# Side-chain edits in a nanobody against a putative anti-sigma regulatory factor

The target is a putative anti-sigma regulatory factor, a serine/threonine protein kinase from Chlorobiaceae, and the sequence shown may be one domain of it. The binder is a 126-residue nanobody (VHH), numbered sequentially along its chain.

Target sequence: MRCIFSIMPVYDLKLASSFDECRKLRDYLAVMADREGFSQAFFEELELVVKEAFVNAVRHGNGADNEDVPVMLHFDSFTDESGSILLIEVADCGNGFAMYEIENPALSSHDMKLSGRGVFLIGCFAEFMDQVCDETGCRLTLRMRPY

Starting binder: QVQLVESGGGSVQAGGSLRLSCAASGNTLSSYAVGWFRQAPGKEREGVAALIEKLGVTYYADSVKGRFTVSLDNAKNTVYLQMNSLKPEDTALYYCAAARHVSLRERLQAGAYDYWGQGTQVTVSA

Predicted starting complex, target first:
């Protein structure tokens, strides 16, 4: 999906496709956590999950240090009958050709081990809800339960 | 791949209720994001409610929260919009729409939806 935005709800964040943006990401999450009343422990889990999802988006979707193709993050915080819910959407805005050129997993095992640890760590604290990839990028949807 | 037919529109006095139906054929709605949209004369089409079954979530425009409820009946392959406490401002042509994938950011944006019904008129008199 091409990254086109209209008037957005409460929590939207556009970051350059660069690891240098992790500071901005952390600062944004801290403001959100304070506004939503998330505990410090939950904030630490949230930062870990979202940082790993962001890093994965930079590495696999947009390519490192390409500021022309952003990573888009969206957060929905709400309450249902089971308690507080946070939905997290992380989307790269690359083209499908970048995904087509992902190298053989065996040849990239060193880098994939770090990325694989990130995917494993995401699974420790968040539920995988959806992942959609096409020629315009990938979008990952995660669920967490704030406390 | 999916065809949508709305029904249940009509005229009602303010404070009343109506239930709109969106019956689907050609594919099952449980694998789609489904949205309800409305367009009043002279205004842009606006998102009213969305249901994304695979995420287990529903969304509502602020103007209808607490009054409208969207639900899915899998057995009938039909999505409903229950509209309570209707106001004259709710008068519009209501559309059902569906898409295989809709981002959370675009859930109430008409441009995110691929398949559309013909619309059903809701008129709320003062």
């Amino acid at each position: 999906m091409r990254c086109i935005f209209s008037i957005m709800p409460v929590y939207d964040l556009k970051l350059a496709s660069s690891f240098d943006e992790c500071r901005k990401l952390r600062d944004y999450l801290a403001v959100m956590a304070d506004r939503e009343g998330f505990s410090q422990a939950f904030f630490e889990e949230l930062e870990l999950v979202v940082k790993e999802a962001f890093v994965n988006a930079v590495r696999h979707g947009n390519g490192a240090d390409n500021e022309d193709v952003p990573v888009m993050l969206h957060f929905d915080s709400f309450t249902d009958e089971s308690g507080s819910i946070l939905l997290i959407e992380v989307a790269d805005c690359g083209n499908g050709f970048a995904m087509y050129e992902i190298e053989n997993p065996a040849l990239s095992s060193h880098d994939m081990k770090l990325s694989g640890r990130g995917v494993f760590l995401i699974g420790c604290f968040a539920e995988f809800m959806d992942q959609v990839c096409d020629e315009t990028g990938c979008r990952l949807t995660l669920r967490m339960r704030p406390y | 791949q999916v065809q949508l037919v709305e029904s249940g529109g009509g005229s009602v006095q303010a404070g009343g209720s109506l239930r709109l139906s969106c019956a689907a054929s050609g594919n099952t709605l449980s694998s789609y994001a489904v949205g309800w949209f409305r367009q009043a004369p002279g205004k842009e089409r606006e998102g009213v409610a969305a249901l994304i079954e695979k995420l287990g979530v529903t969304y509502y425009a602020d103007s209808v929260k607490g009054r409208f409820t969207v639900s899915l009946d899998n057995a009938k392959n039909t999505v409903y919009l229950q509209m309570n406490s209707l106001k004259p401002e709710d008068t519009a042509l209501y559309y059902c729409a569906a898409a295989r994938h809709v981002s959370l950011r675009e859930r109430l944006q008409a441009g995110a939806y691929d398949y559309w019904g013909q619309g059903t008129q809701v008129t709320v008199s003062a």

The site lies mostly on the target's strands, where hydrophobic residues (F78, I85, L87, M129, V132) mix with acidic ones (D12, D76, E89, D130) and with H74, R139, T141 and R143. Loop residues F5, S6 and M8 complete it.

None of these binders has been made or assayed, and all structures and binding effects are computed. Each variant is built on and compared with the reference, the best design up to that point.

## L55I and S103A

With L55I in CDR2 and S103A in CDR3, predicted binding suffers. The edits move a branch point closer to the backbone and remove a hydroxyl. Neither this variant nor the starting binder has a reliable placement on the target, so contacts cannot explain the decline.

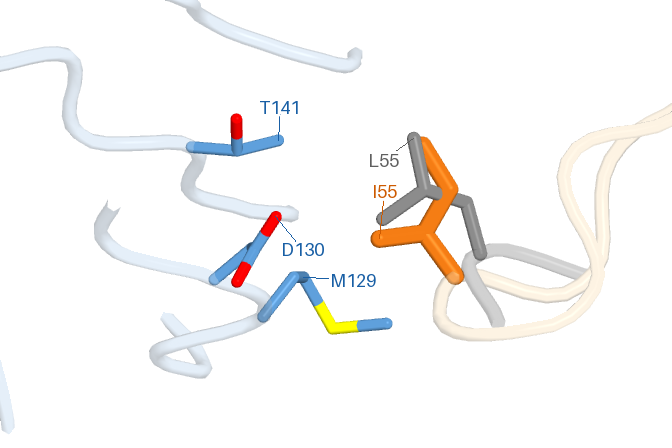
L55I near target M129, D130 and T141, with the old side chain in gray, the new one in orange and target residues in blue. Only one of the repeated predictions is pictured each time, with dashes for its possible hydrogen bonds; the description keeps to bonds found in a majority of the models.

## R105M and R107W

R105M with R107W appears detrimental to binding in the model. CDR3 trades two positive charges for hydrophobic side chains. That could be unfavorable at a site with several acidic residues, but the pose remains too uncertain to tell.

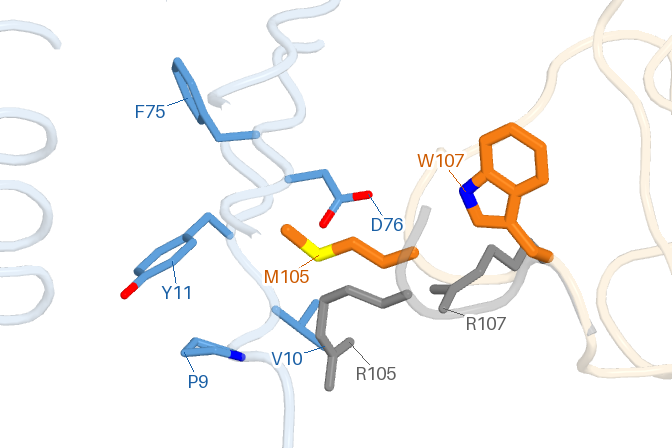
R105M and R107W with the two designs superimposed, showing target P9, V10, Y11, F75 and D76.

## R107S

If R107S is engineered into this binder, the target is expected to find it a looser partner. A long, positive CDR3 side chain becomes short and neutral. The loss of charge or reach may matter, although neither design docks clearly enough to reveal a lost contact.

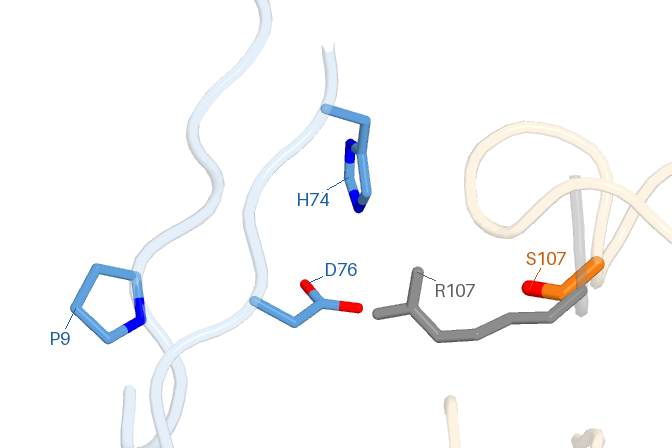
R107S near target P9, H74 and D76.

## Y59K and H101W

For Y59K with H101W, predicted affinity is compromised. CDR2 exchanges an aromatic ring for a flexible cation, and CDR3 gains a bulkier ring. The binding geometry is still unresolved, and the cost cannot be assigned to either edit.

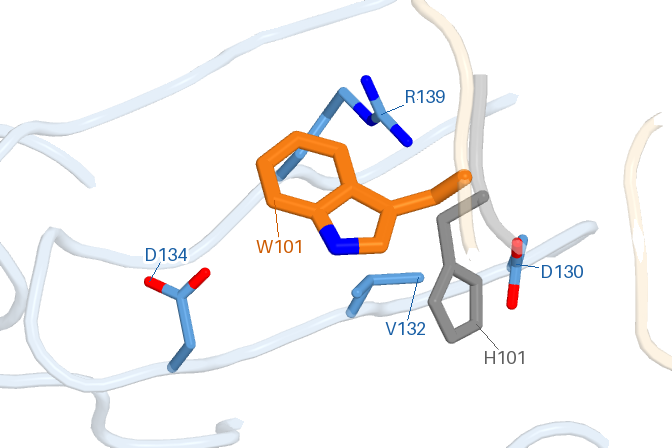
H101W near target D130, V132, D134 and R139.

## Q109R

On the matter of Q109R, modelled binding suffers. The edit adds a positive charge to CDR3 without producing a credible pose, which suggests that extra charge is not useful at just any position. The starting binder remains the reference.

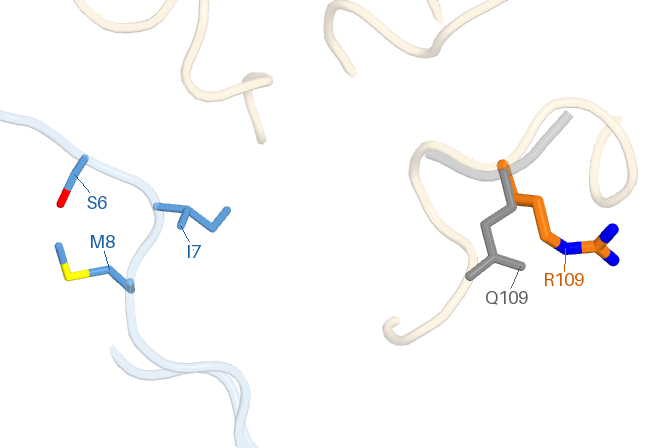
Q109R near target S6, I7 and M8.

## S103A and E106L

S103A with E106L is predicted to be detrimental to binding. Both edits make CDR3 less polar, and the complex stays poorly defined. S103A has now appeared in two weaker variants, but each time with another edit, so its own effect is unknown.

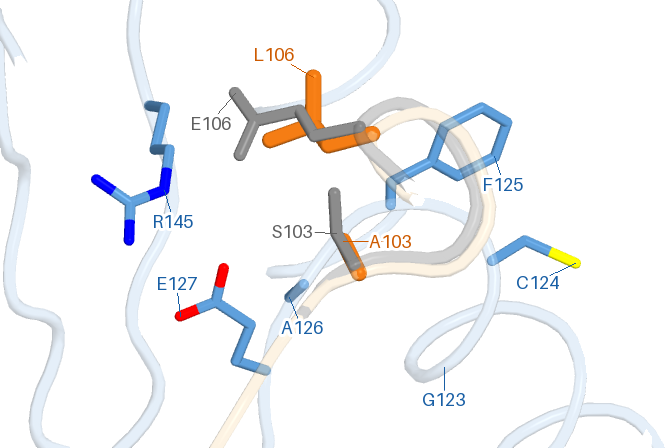
S103A and E106L with the two designs superimposed, showing target G123, C124, F125, A126, E127 and R145.

## A33P and L55Y

Given A33P and L55Y, the target is expected to find this binder a far tighter partner. A well-defined complex now emerges. Y55 in CDR2 lies against target L87, M129, D130 and T141, hydrogen-bonds to D130 and forms a backbone hydrogen bond with R143. Tyrosine plausibly suits this mixed patch because it offers a broad ring and a polar tip, which neither leucine nor isoleucine has.

P33 in CDR1 makes no persistent contact with the target, though it may stiffen its loop. The edits are not tested separately, so the gain belongs to the pair. Both are carried into the new reference.

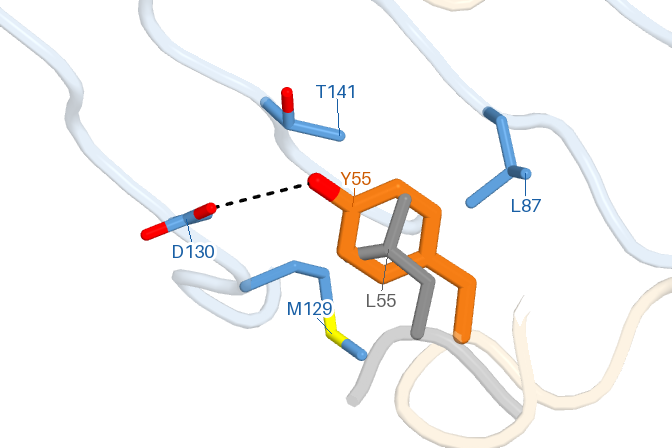
L55Y near target L87, M129, D130 and T141.

## A110P

For A110P, predicted affinity is essentially unaltered. This CDR3 position has no lasting contact with the target as either alanine or proline, and the loop seems to tolerate the more constrained backbone. The reference keeps A110.

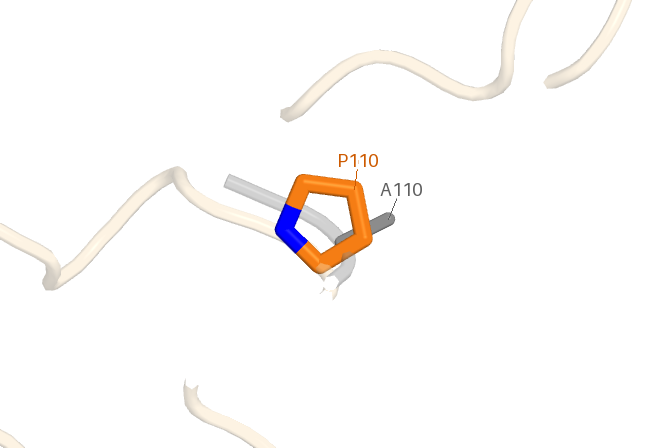
A110P, with no target residue close enough to be drawn.

## K54R and V57M

With K54R and V57M, predicted binding suffers greatly. In the reference, binder K54 hydrogen-bonds to the backbone of target M129 and forms a salt bridge with D130, while binder V57 rests on target F78 and L87. The variant has no dependable pose. These CDR2 edits preserve charge and hydrophobicity, respectively, so the larger side chains probably fit poorly at one or both positions.

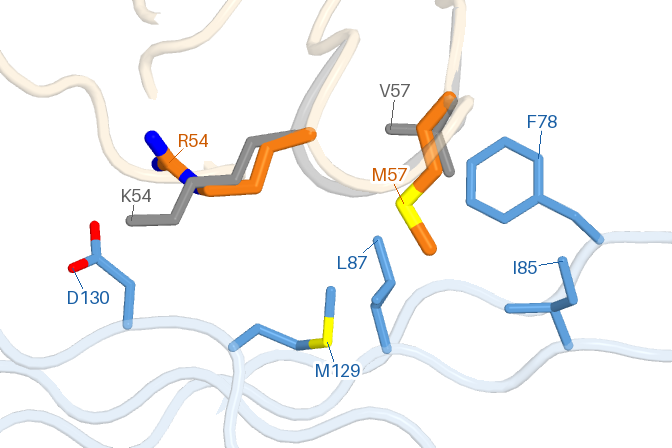
K54R and V57M with the two designs superimposed, showing target F78, I85, L87, M129 and D130.

## S103Y and R107N

S103Y with R107N appears strongly detrimental to binding in the model. In the reference CDR3, S103 sits against target R139, and R107 only grazes target H74 and D76. After the edits, the binder's placement becomes uncertain. Tyrosine may crowd a space suited to serine, and asparagine removes a positive charge near D76. Either could contribute.

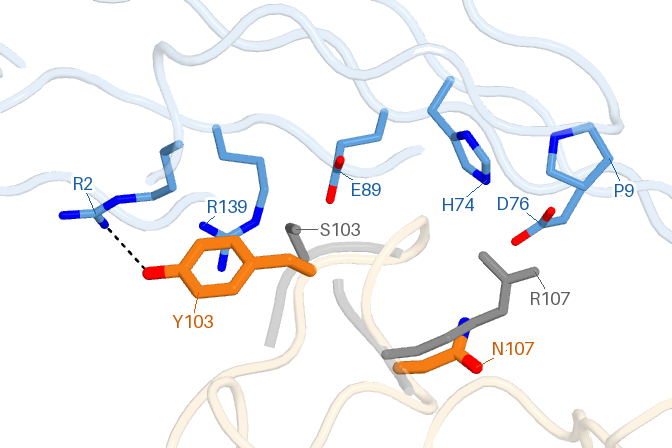
S103Y and R107N near target H74, D76, E89 and R139.

## K54N and Q109S

If K54N and Q109S are introduced, the target is expected to find the binder a much looser partner. The defined binding mode is lost. Binder Q109 has no regular target contact to give up, whereas K54 engages target M129 and D130. The shorter, uncharged asparagine is therefore the likelier cause, though the pair does not isolate it.

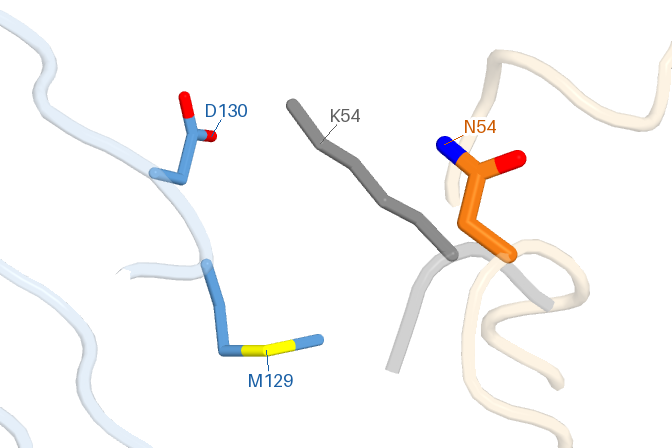
K54N with the two designs superimposed, showing target M129 and D130.

## A99V and A110P

For A99V with A110P, predicted affinity is improved. Neither CDR3 position touches the target consistently before or after, and binder R105 even loses its packing against target M72, so the contacts do not explain the gain. Because A110P alone makes little difference, the benefit probably comes from V99, by itself or together with the proline, perhaps through better support of the loop. Both edits enter the reference.

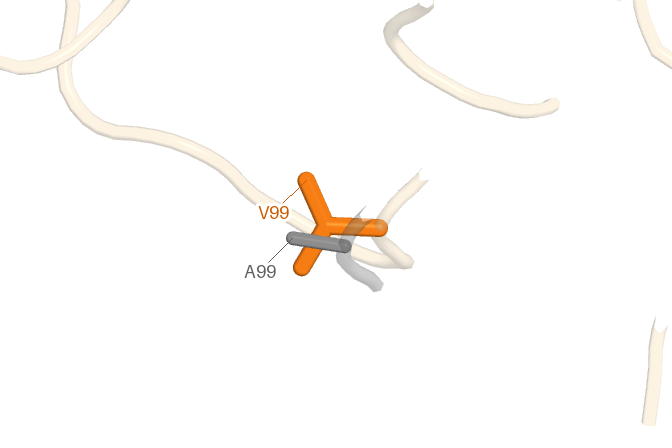
A99V, with no target residue close enough to be drawn.

## G56S and L104P

On the matter of G56S with L104P, modelled binding suffers severely. In the reference, G56 in CDR2 brushes target I85 and R143. L104 in CDR3 nestles against target H74, L87 and E89 and makes a backbone hydrogen bond with E89. The variant cannot be placed reliably. Proline lacks both leucine's reach and a backbone NH, so it could disrupt the packing and the hydrogen bond together. Serine may also strain a turn that suits glycine.

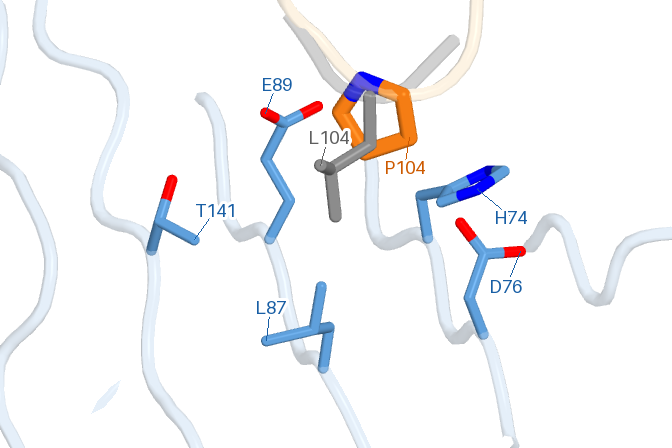
L104P with the two designs superimposed, showing target H74, D76, L87, E89 and T141.

## R107K

R107K appears beneficial to predicted binding. Where arginine only skims target H74 and D76, lysine forms a salt bridge with D76. Nearby, binder S103 gains a hydrogen bond to target E89. Both residues at 107 are positive, so the advantage probably lies in geometry, with lysine's compact tip meeting the carboxylate more easily. K107 is carried forward.

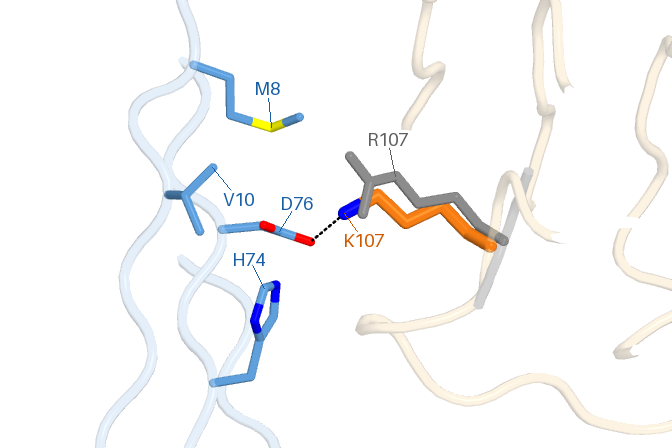
R107K near target M8, V10, H74 and D76.

## K54L

If K54L is engineered into the binder, the target is expected to find it a far looser partner. The reference lysine hydrogen-bonds to the backbone of target M129, which a leucine side chain cannot do, and the variant no longer settles into a clear pose. This single edit shows that the prediction depends on position 54. Taken with the arginine and asparagine variants, it suggests a need for a hydrogen-bond donor of lysine's length and shape.

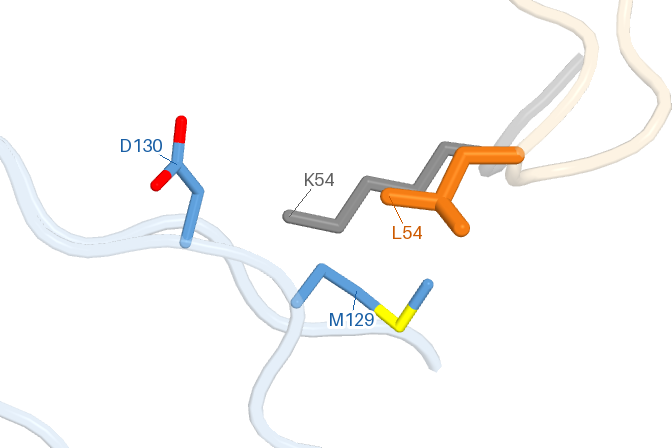
K54L with the two designs superimposed, showing target M129 and D130.

## V57I and T58G

For V57I with T58G, predicted affinity is heavily compromised. Binder V57 contacts target F78 and L87, whereas I57 keeps F78 but exchanges L87 for target I4. The light contact at binder position 58 likewise moves from F78 to I4.

Binder K54 now leans on target D130, and Y55 gains a hydrogen bond to T141. However, the interface loses the hydrogen bonds from binder K54 to target M129, from Y55 to R143 and from H101 to D130. The extra bulk at 57, the added flexibility at 58, or both seem to shift CDR2 out of its favorable position.

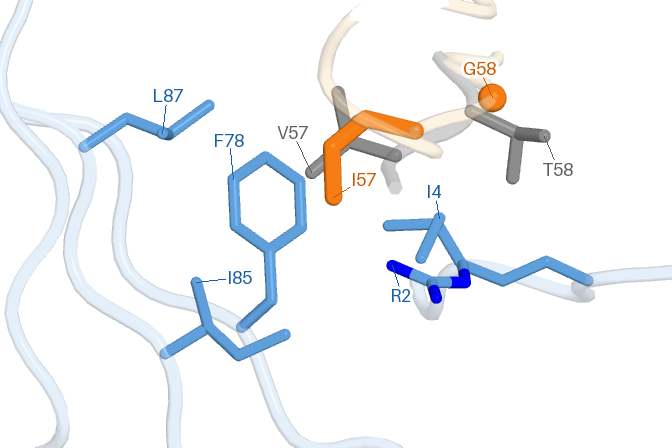
V57I and T58G near target R2, I4, F78, I85 and L87.

## V57D and K107H

With V57D and K107H, predicted binding suffers greatly. The reference has V57 against target F78 and L87 and K107 paired with target D76, while the variant has no trustworthy pose. Aspartate would bring a charge onto a hydrophobic patch, and the shorter, mostly neutral histidine is a poor substitute in a salt bridge. Their separate costs are unknown.

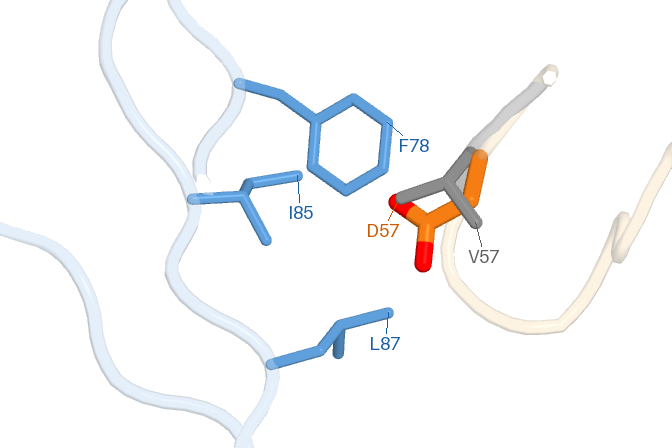
V57D with the two designs superimposed, showing target F78, I85 and L87.

## The resulting design

The best design carries A33P, L55Y, A99V, R107K and A110P. It is predicted to bind far better than the starting nanobody, through an interface that is modelled with confidence.

Final binder: QVQLVESGGGSVQAGGSLRLSCAASGNTLSSYPVGWFRQAPGKEREGVAALIEKYGVTYYADSVKGRFTVSLDNAKNTVYLQMNSLKPEDTALYYCAAVRHVSLREKLQPGAYDYWGQGTQVTVSA

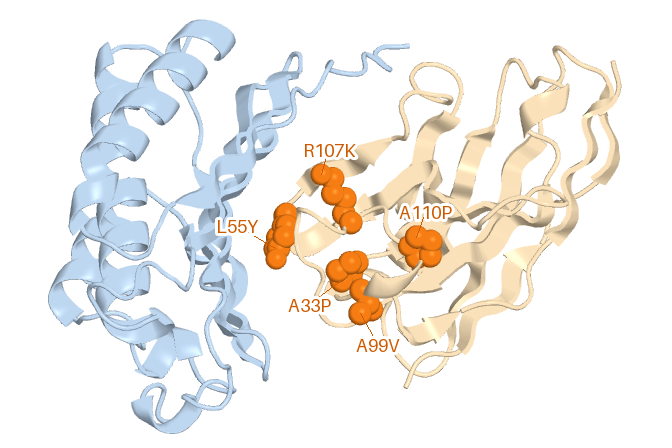
The whole final complex, with the target in pale blue, the binder in pale orange and the side chains that differ from the start as orange spheres.

## What this target wants from a binder

The predictions favor a closely fitted CDR2. This means lysine at 54 to reach the backbone of target M129, tyrosine at 55 to cover L87, M129, D130 and T141, and a small hydrophobic valine at 57 against F78 and L87. Binder Y59 extends the surface over target F78 and hydrogen-bonds to D76, while framework Y60 rests on target F5.

In CDR3, they favor polar side chains matched to the target's carboxylates. Binder H101 hydrogen-bonds to D130 and the small S103 to E89, while R105 and K107 form salt bridges with D12 and D76, respectively. Among them, L104 supplies hydrophobic packing and a backbone hydrogen bond to E89. The favored design also has P33, V99 and P110, which may shape the loops without engaging the target directly.

The predictions argue against replacing K54 or removing the positive charge at 107. With less certainty, since the edits come in pairs, they disfavor a larger or charged residue at 57, a bulky one at 103, proline at 104 and changes to G56 or T58. Even conservative substitutions can matter here, so reach and shape deserve as much attention as charge and hydrophobicity.